The binder covers a stretch of the transcriptional regulator MraZ, from Bacillota, where helices and loops meet the edge of a strand. This surface has hydrophobic side chains along its middle, acidic residues at one end, and exposed backbone in its loops. The binder is a 63-residue miniprotein that meets it with two helices.

Target sequence: MFKSDFSHSIDDKGRVIIPAKFRDELGEGFVITKGVKRCLWVLDAESWHTLAGKLRSISAITEEGHKLLMHFCAAAVDGETDKQGRVFLPPTLREYANLSKEAVICGMDNRLEIWSKEAYEEQLKASDDLTPLIGNPSIAEIVTF

Starting binder: MTVEEEIKRLERWIEILEEFIDLFEERLKEDPNPPKEFIEAYEKAKRRLAKARKQLAEAKKKQ

All structures and binding outcomes here come from computation, and none has been measured. Each candidate carries one or more swaps in the binder and is compared with the current lead, which at first is the starting design.

Q: F24, in the binder's first helix, rests against target C73. What does F24P do?

A: The modelled interface deteriorates sharply, and the candidate has no reliable placement on the target. Proline lacks the backbone NH that a helix needs, so it probably distorts the helix as well as removing the aromatic contact.

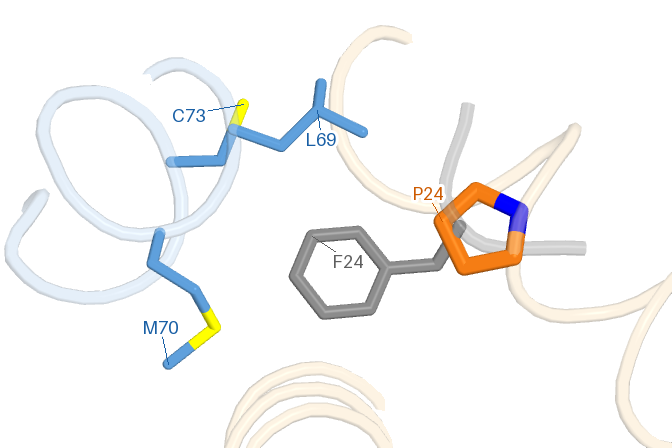
F24P overlaid on the earlier pose near target L69, M70 and C73, with the old side chain gray, the new one orange and target residues blue, as in every close-up. Dashes in these pictures mark polar contacts in a single prediction; the discussion ignores those that don't recur across predictions.

Q: One residue earlier, binder L23 lies against target A52, R56 and L69. How does L23T fare?

A: There is a large deterioration in the modelled interface, with no trustworthy pose. Threonine is shorter, more polar and less comfortable in a helix, and likely cannot fill the space that leucine occupies.

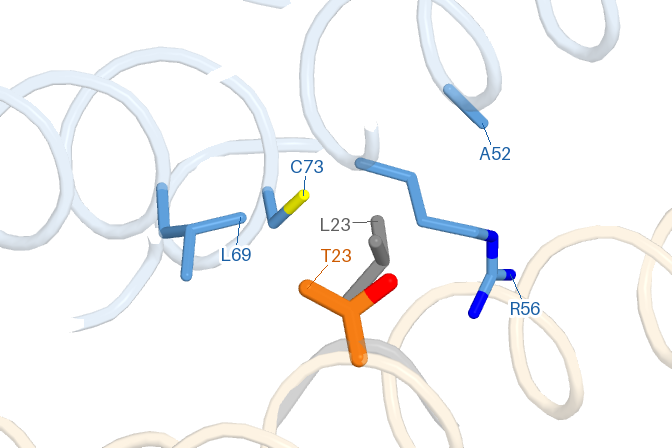
L23T overlaid on the earlier pose, with target A52, R56, L69 and C73.

Q: Binder W13 covers target V31, V77 and D78. What follows from W13E?

A: The modelled interface deteriorates badly, and how the binder sits becomes uncertain. The swap plausibly costs twice, taking a broad ring off the valines and bringing a negative charge toward target D78.

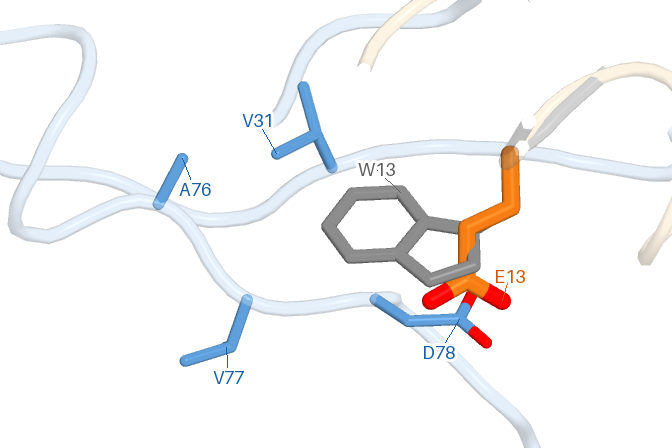
W13E overlaid on the earlier pose, with target V31, V77 and D78.

Q: Binder E5 sits near the like-charged target E28, and R9 forms salt bridges with target D78 and E80. L23 touches target A52, R56 and L69, while F38, in the second helix, touches target H66, L69 and M70. What about E5H+R9Y+L23A+F38T?

A: Together they make the modelled interface deteriorate steeply, leaving no dependable pose. Losing the arginine's charge and shrinking two hydrophobic side chains could each hurt, but the blame cannot be divided.

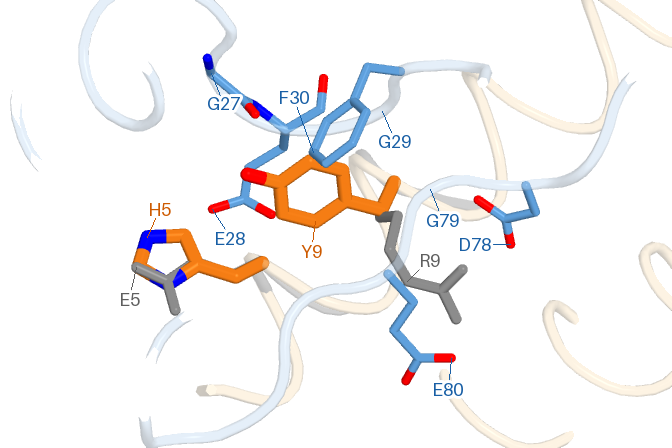
R9Y and E5H overlaid on the earlier pose, with target E28, G29, D78 and E80.

Q: Binder F20, midway along the first helix, contacts target C73. What happens with F20K?

A: The modelled interface holds roughly level, so the lead is unchanged. Lysine still touches C73 and hydrogen bonds to the backbone of target C73 and A76. Nearby, binder L23 reaches C73, but binder R9 loses its salt bridge to target D78, and other contacts shift too. Gains and losses may simply cancel.

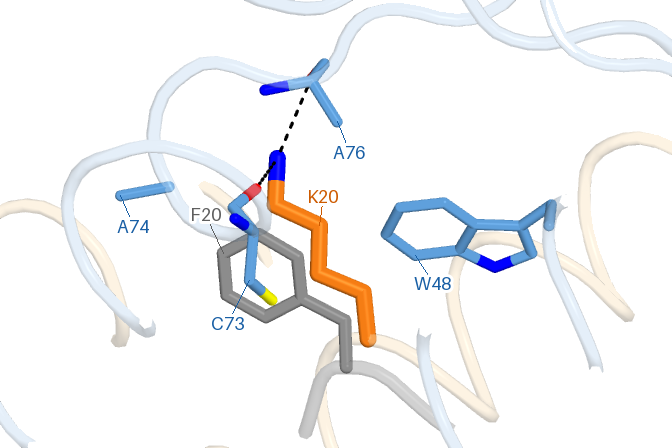
F20K beside target W48, C73 and A76.

Q: Binder W13 covers target V31, V77 and D78, and F20 touches target C73. R27 hydrogen bonds to target H66 and the backbone of S59, A60 and T62, while binder Q55 has no lasting contact. How does W13Q+F20G+R27F+Q55E turn out?

A: The modelled interface deteriorates, and no convincing pose emerges. Two aromatic contacts and the arginine's hydrogen bonding go at once, and glycine tends to loosen a helix. Any of these might contribute.

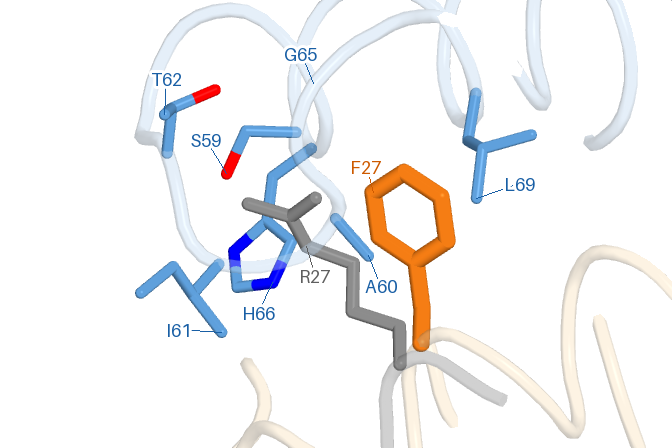
R27F beside target S59, A60, I61, T62 and H66.

Q: Binder E19 hydrogen bonds to target H49 and lies against both H49 and A52. What is the effect of E19K?

A: A severe deterioration of the modelled interface follows, without a settled pose. Lysine cannot accept a hydrogen bond from histidine as a carboxylate can, and its positive charge may be unwelcome near target R56.

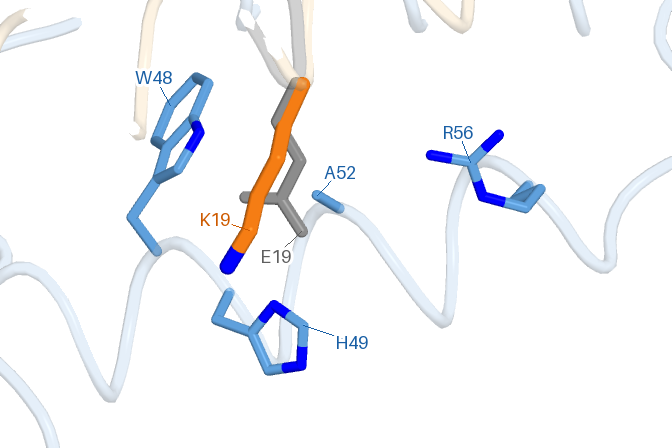
E19K overlaid on the earlier pose, with target H49, A52 and R56.

Q: Binder R9 pairs with the acidic target residues D78 and E80. What does R9W do alone?

A: The modelled interface deteriorates greatly, and the binder's position is left in doubt. Tryptophan brings bulk but no charge, which suggests that this acidic corner needs a positive partner more than extra surface.

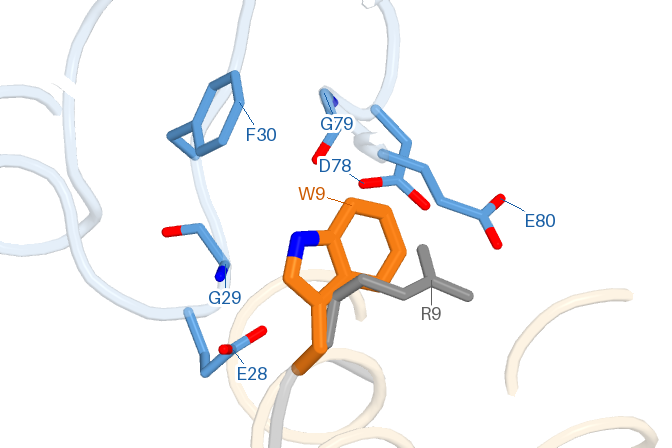
R9W overlaid on the earlier pose, with target E28, D78 and E80.

Q: The current lead still has F20 against target C73. How does F20R compare?

A: With arginine the modelled interface deteriorates heavily, and no pose can be trusted. Charge alone is an unlikely cause, since lysine is tolerated here. The broader guanidinium group may fit poorly where a slim amine can reach the target backbone.

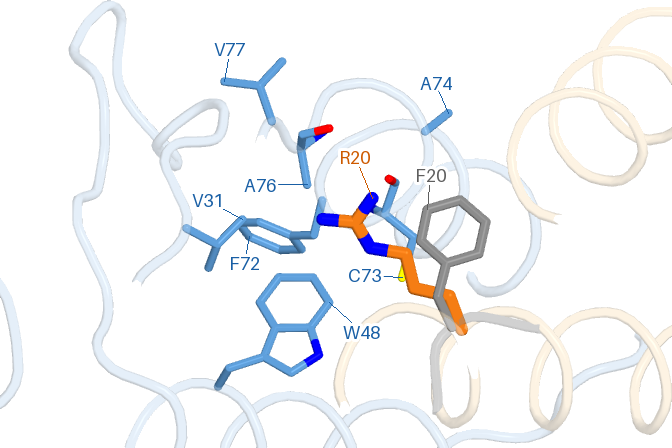
F20R overlaid on the earlier pose, with target W48, C73 and A76.

Q: And F20M, replacing that same ring beside target C73?

A: The modelled interface improves greatly, and this candidate becomes the current lead. Methionine keeps C73 and also reaches target W48, although binder R27 loses its hydrogen bond to the backbone of target A60. A slender, flexible, uncharged chain probably settles between W48 and C73 better than a rigid ring or a charged tip.

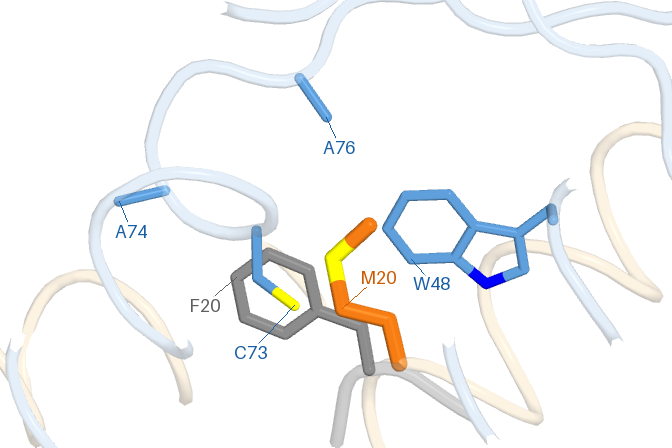
F20M beside target W48 and C73.

Q: With M20 in place, binder L23 touches target A52, L55, R56 and L69. What comes of L23W?

A: The modelled interface deteriorates drastically, with no credible pose. Tryptophan is probably too bulky for this site. As threonine also does poorly, the position seems to need both hydrophobicity and about the size of leucine.

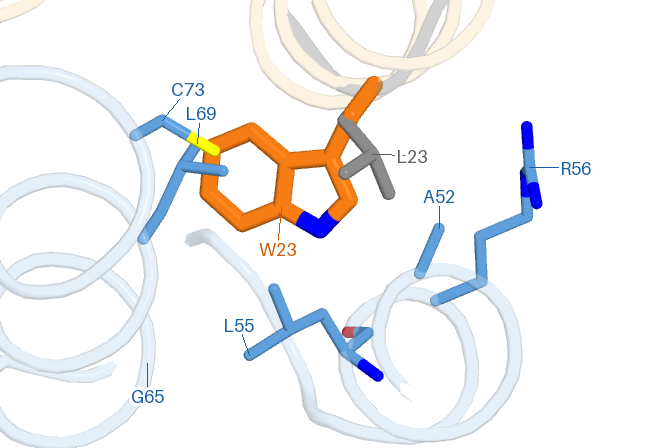
L23W overlaid on the earlier pose, with target A52, L55, R56 and L69.

Q: Binder E19 still hydrogen bonds to target H49 and touches A52. What does E19D change?

A: The modelled interface improves, and D19 joins M20 in the current lead. Aspartate keeps the hydrogen bond and the A52 contact while adding target W48. Farther along, binder R27 regains its bond to the backbone of target A60 and lies against I61 and H66. The shorter side chain may let the helix sit more snugly while preserving the charge.

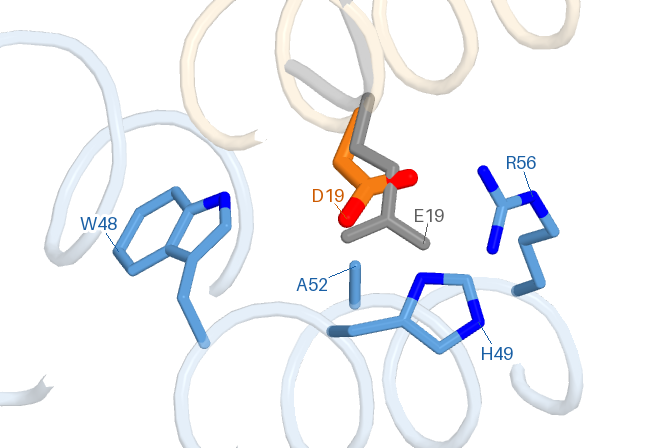
E19D beside target W48, H49 and A52.

Q: Binder E5 touches target E28, one negative charge beside another. How does E5N do?

A: The modelled interface is essentially unchanged, and the lead keeps E5. Asparagine still touches E28, while binder R27 slips off target H66. Any repulsion this near the end of the helix may be too well screened by water to matter.

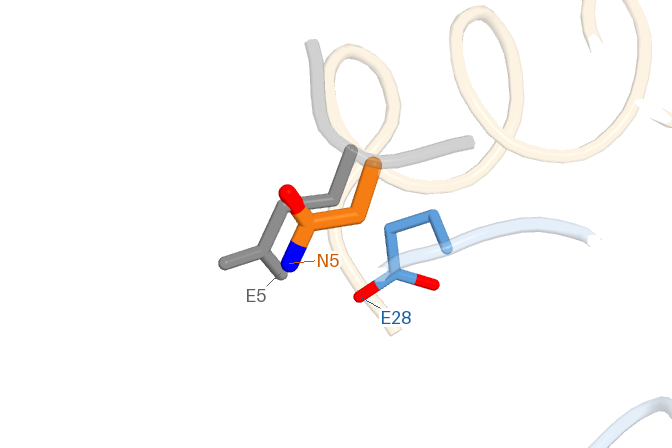
E5N beside target E28.

Q: Binder R27 hydrogen bonds to the backbone of target A60 and rests on A60, I61 and H66. What is the result of R27L?

A: Here the modelled interface deteriorates. Leucine touches target A60, H66 and L69, and binder D31 gains a hydrogen bond to H66, but the I61 contact and the backbone bond are gone. This loop appears to favor a long side chain that can donate hydrogen bonds.

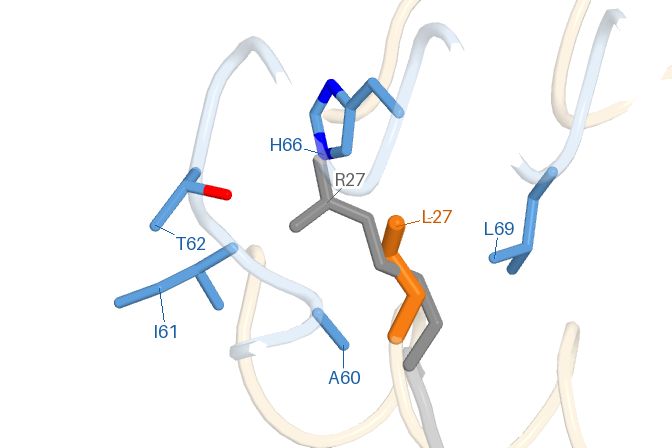
R27L beside target A60, I61, H66 and L69.

Q: Binder R12 touches target G29 and A45, and L23 touches target A52, L55 and R56. Binder R27 and R48 bond to the target backbone at A60 and A76, respectively. What about R12S+L23I+R27K+R48K?

A: The combination makes the modelled interface deteriorate. Binder I23 and K48 keep their predecessors' contacts, but S12 no longer reaches target A45, and K27 bonds to the backbone of target R56 and I58 instead of A60. Binder I16, D19 and F24 also lose some packing. Small shifts may add up, though no single swap can be held responsible.

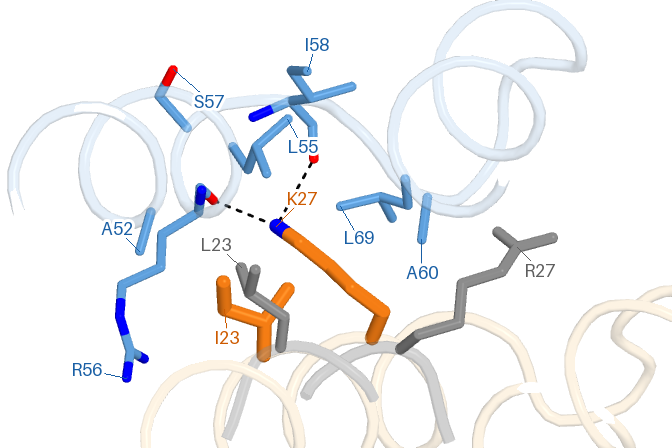
R27K and L23I beside target A52, L55, R56, I58 and A60.

Q: Binder D19 lies against target W48, H49 and A52 and hydrogen bonds to H49. What happens with D19N?

A: The modelled interface deteriorates relative to the lead. Asparagine still touches H49, but its hydrogen bond goes to W48, and binder I16 loses target F30 and V31. New hydrogen bonds from binder R27 and D31 do not make up the difference. Since the two side chains are nearly the same size, the negative charge likely matters, which also fits the lysine result.

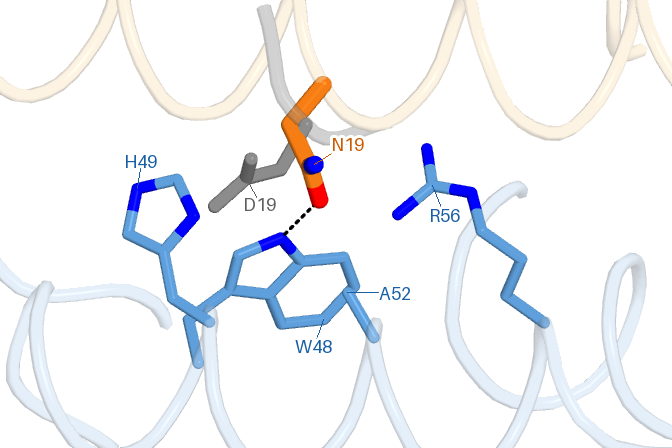
D19N beside target W48, H49 and A52.

Q: Binder E11 has no lasting target contact, and E15 only grazes target A45. E30 rests on target A60 and I61, and A41, in the second helix, touches target A74. How does E11Q+E15L+E30Q+A41V fare?

A: The modelled interface improves, and all four swaps pass into the current lead. Binder V41 spans target M70, C73 and A74, and binder F24 now reaches M70 too. Q30 keeps I61, while Q11 and L15 make no persistent contact. Fuller packing around M70 is a plausible reason, but the binder also sheds three negative charges, and the effects cannot be separated.

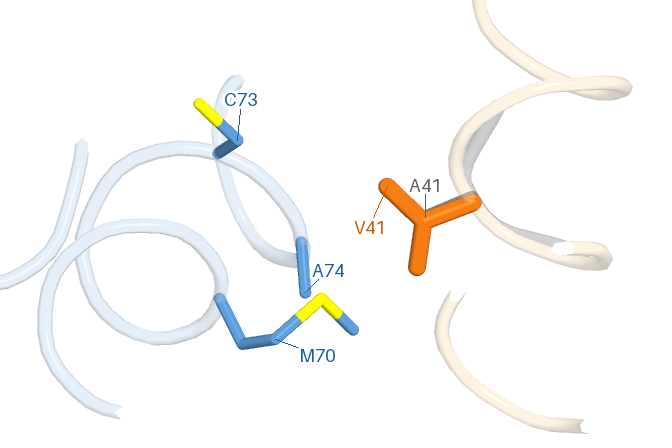
A41V beside target M70, C73 and A74.

Q: Binder E5 touches target E28, and F38 touches target H66, L69 and M70. Binder R27 and R48 still bond to the target backbone at A60 and A76. What does E5M+R27K+F38L+R48N do?

A: The modelled interface deteriorates, and the lead stands. Binder M5 and L38 keep the same partners, but N48 loses hold of the target, and K27 moves its hydrogen bond to the backbone of target I58. Binder D19 also leaves target W48 and A52, and F24 leaves target M70. The lost arginine bonds may matter, but this mixture cannot show that.

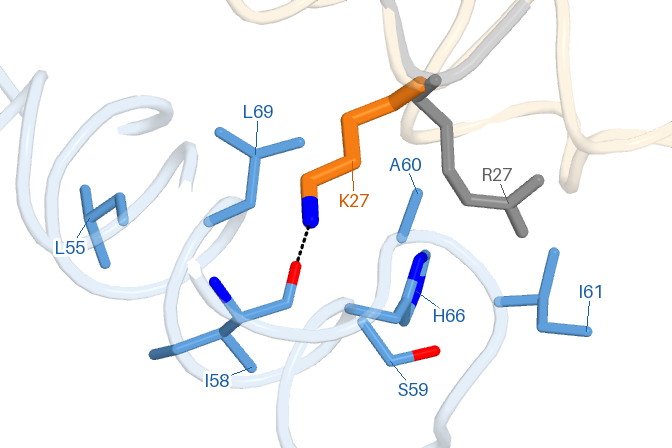
R27K beside target I58, A60, I61 and L69.

The best design overall carries E11Q+E15L+D19's parent swap E19D+F20M+E30Q+A41V. Its modelled interface improves greatly on the start, and its pose is predicted with confidence.

Final binder: MTVEEEIKRLQRWILILEDMIDLFEERLKQDPNPPKEFIEVYEKAKRRLAKARKQLAEAKKKQ

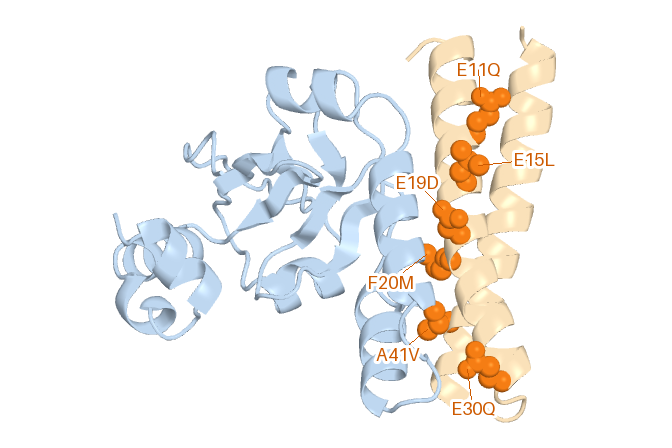
The final complex, with the target pale blue, the binder pale orange and side chains that differ from the start as orange spheres.

For this target, the predictions favor a well-fitted hydrophobic strip along the binder's first helix: tryptophan at 13 over target V31 and V77, flexible methionine at 20 between target W48 and C73, leucine at 23 against target A52, L55 and L69, and phenylalanine at 24. Binder I16, F38 and V41 extend that packing, though none is varied alone.

Around the strip, they favor arginine at 9 for target D78 and E80, a short acid at 19 for target H49, and arginine at 27 for the backbone of target A60. Binder R48 bonds to the backbone of target A76, but its value is less certain, and position 5 appears tolerant. They disfavor proline at 24, a small polar or very bulky residue at 23, an acid at 13, arginine at 20, and giving up the charge at 9, 19 or 27.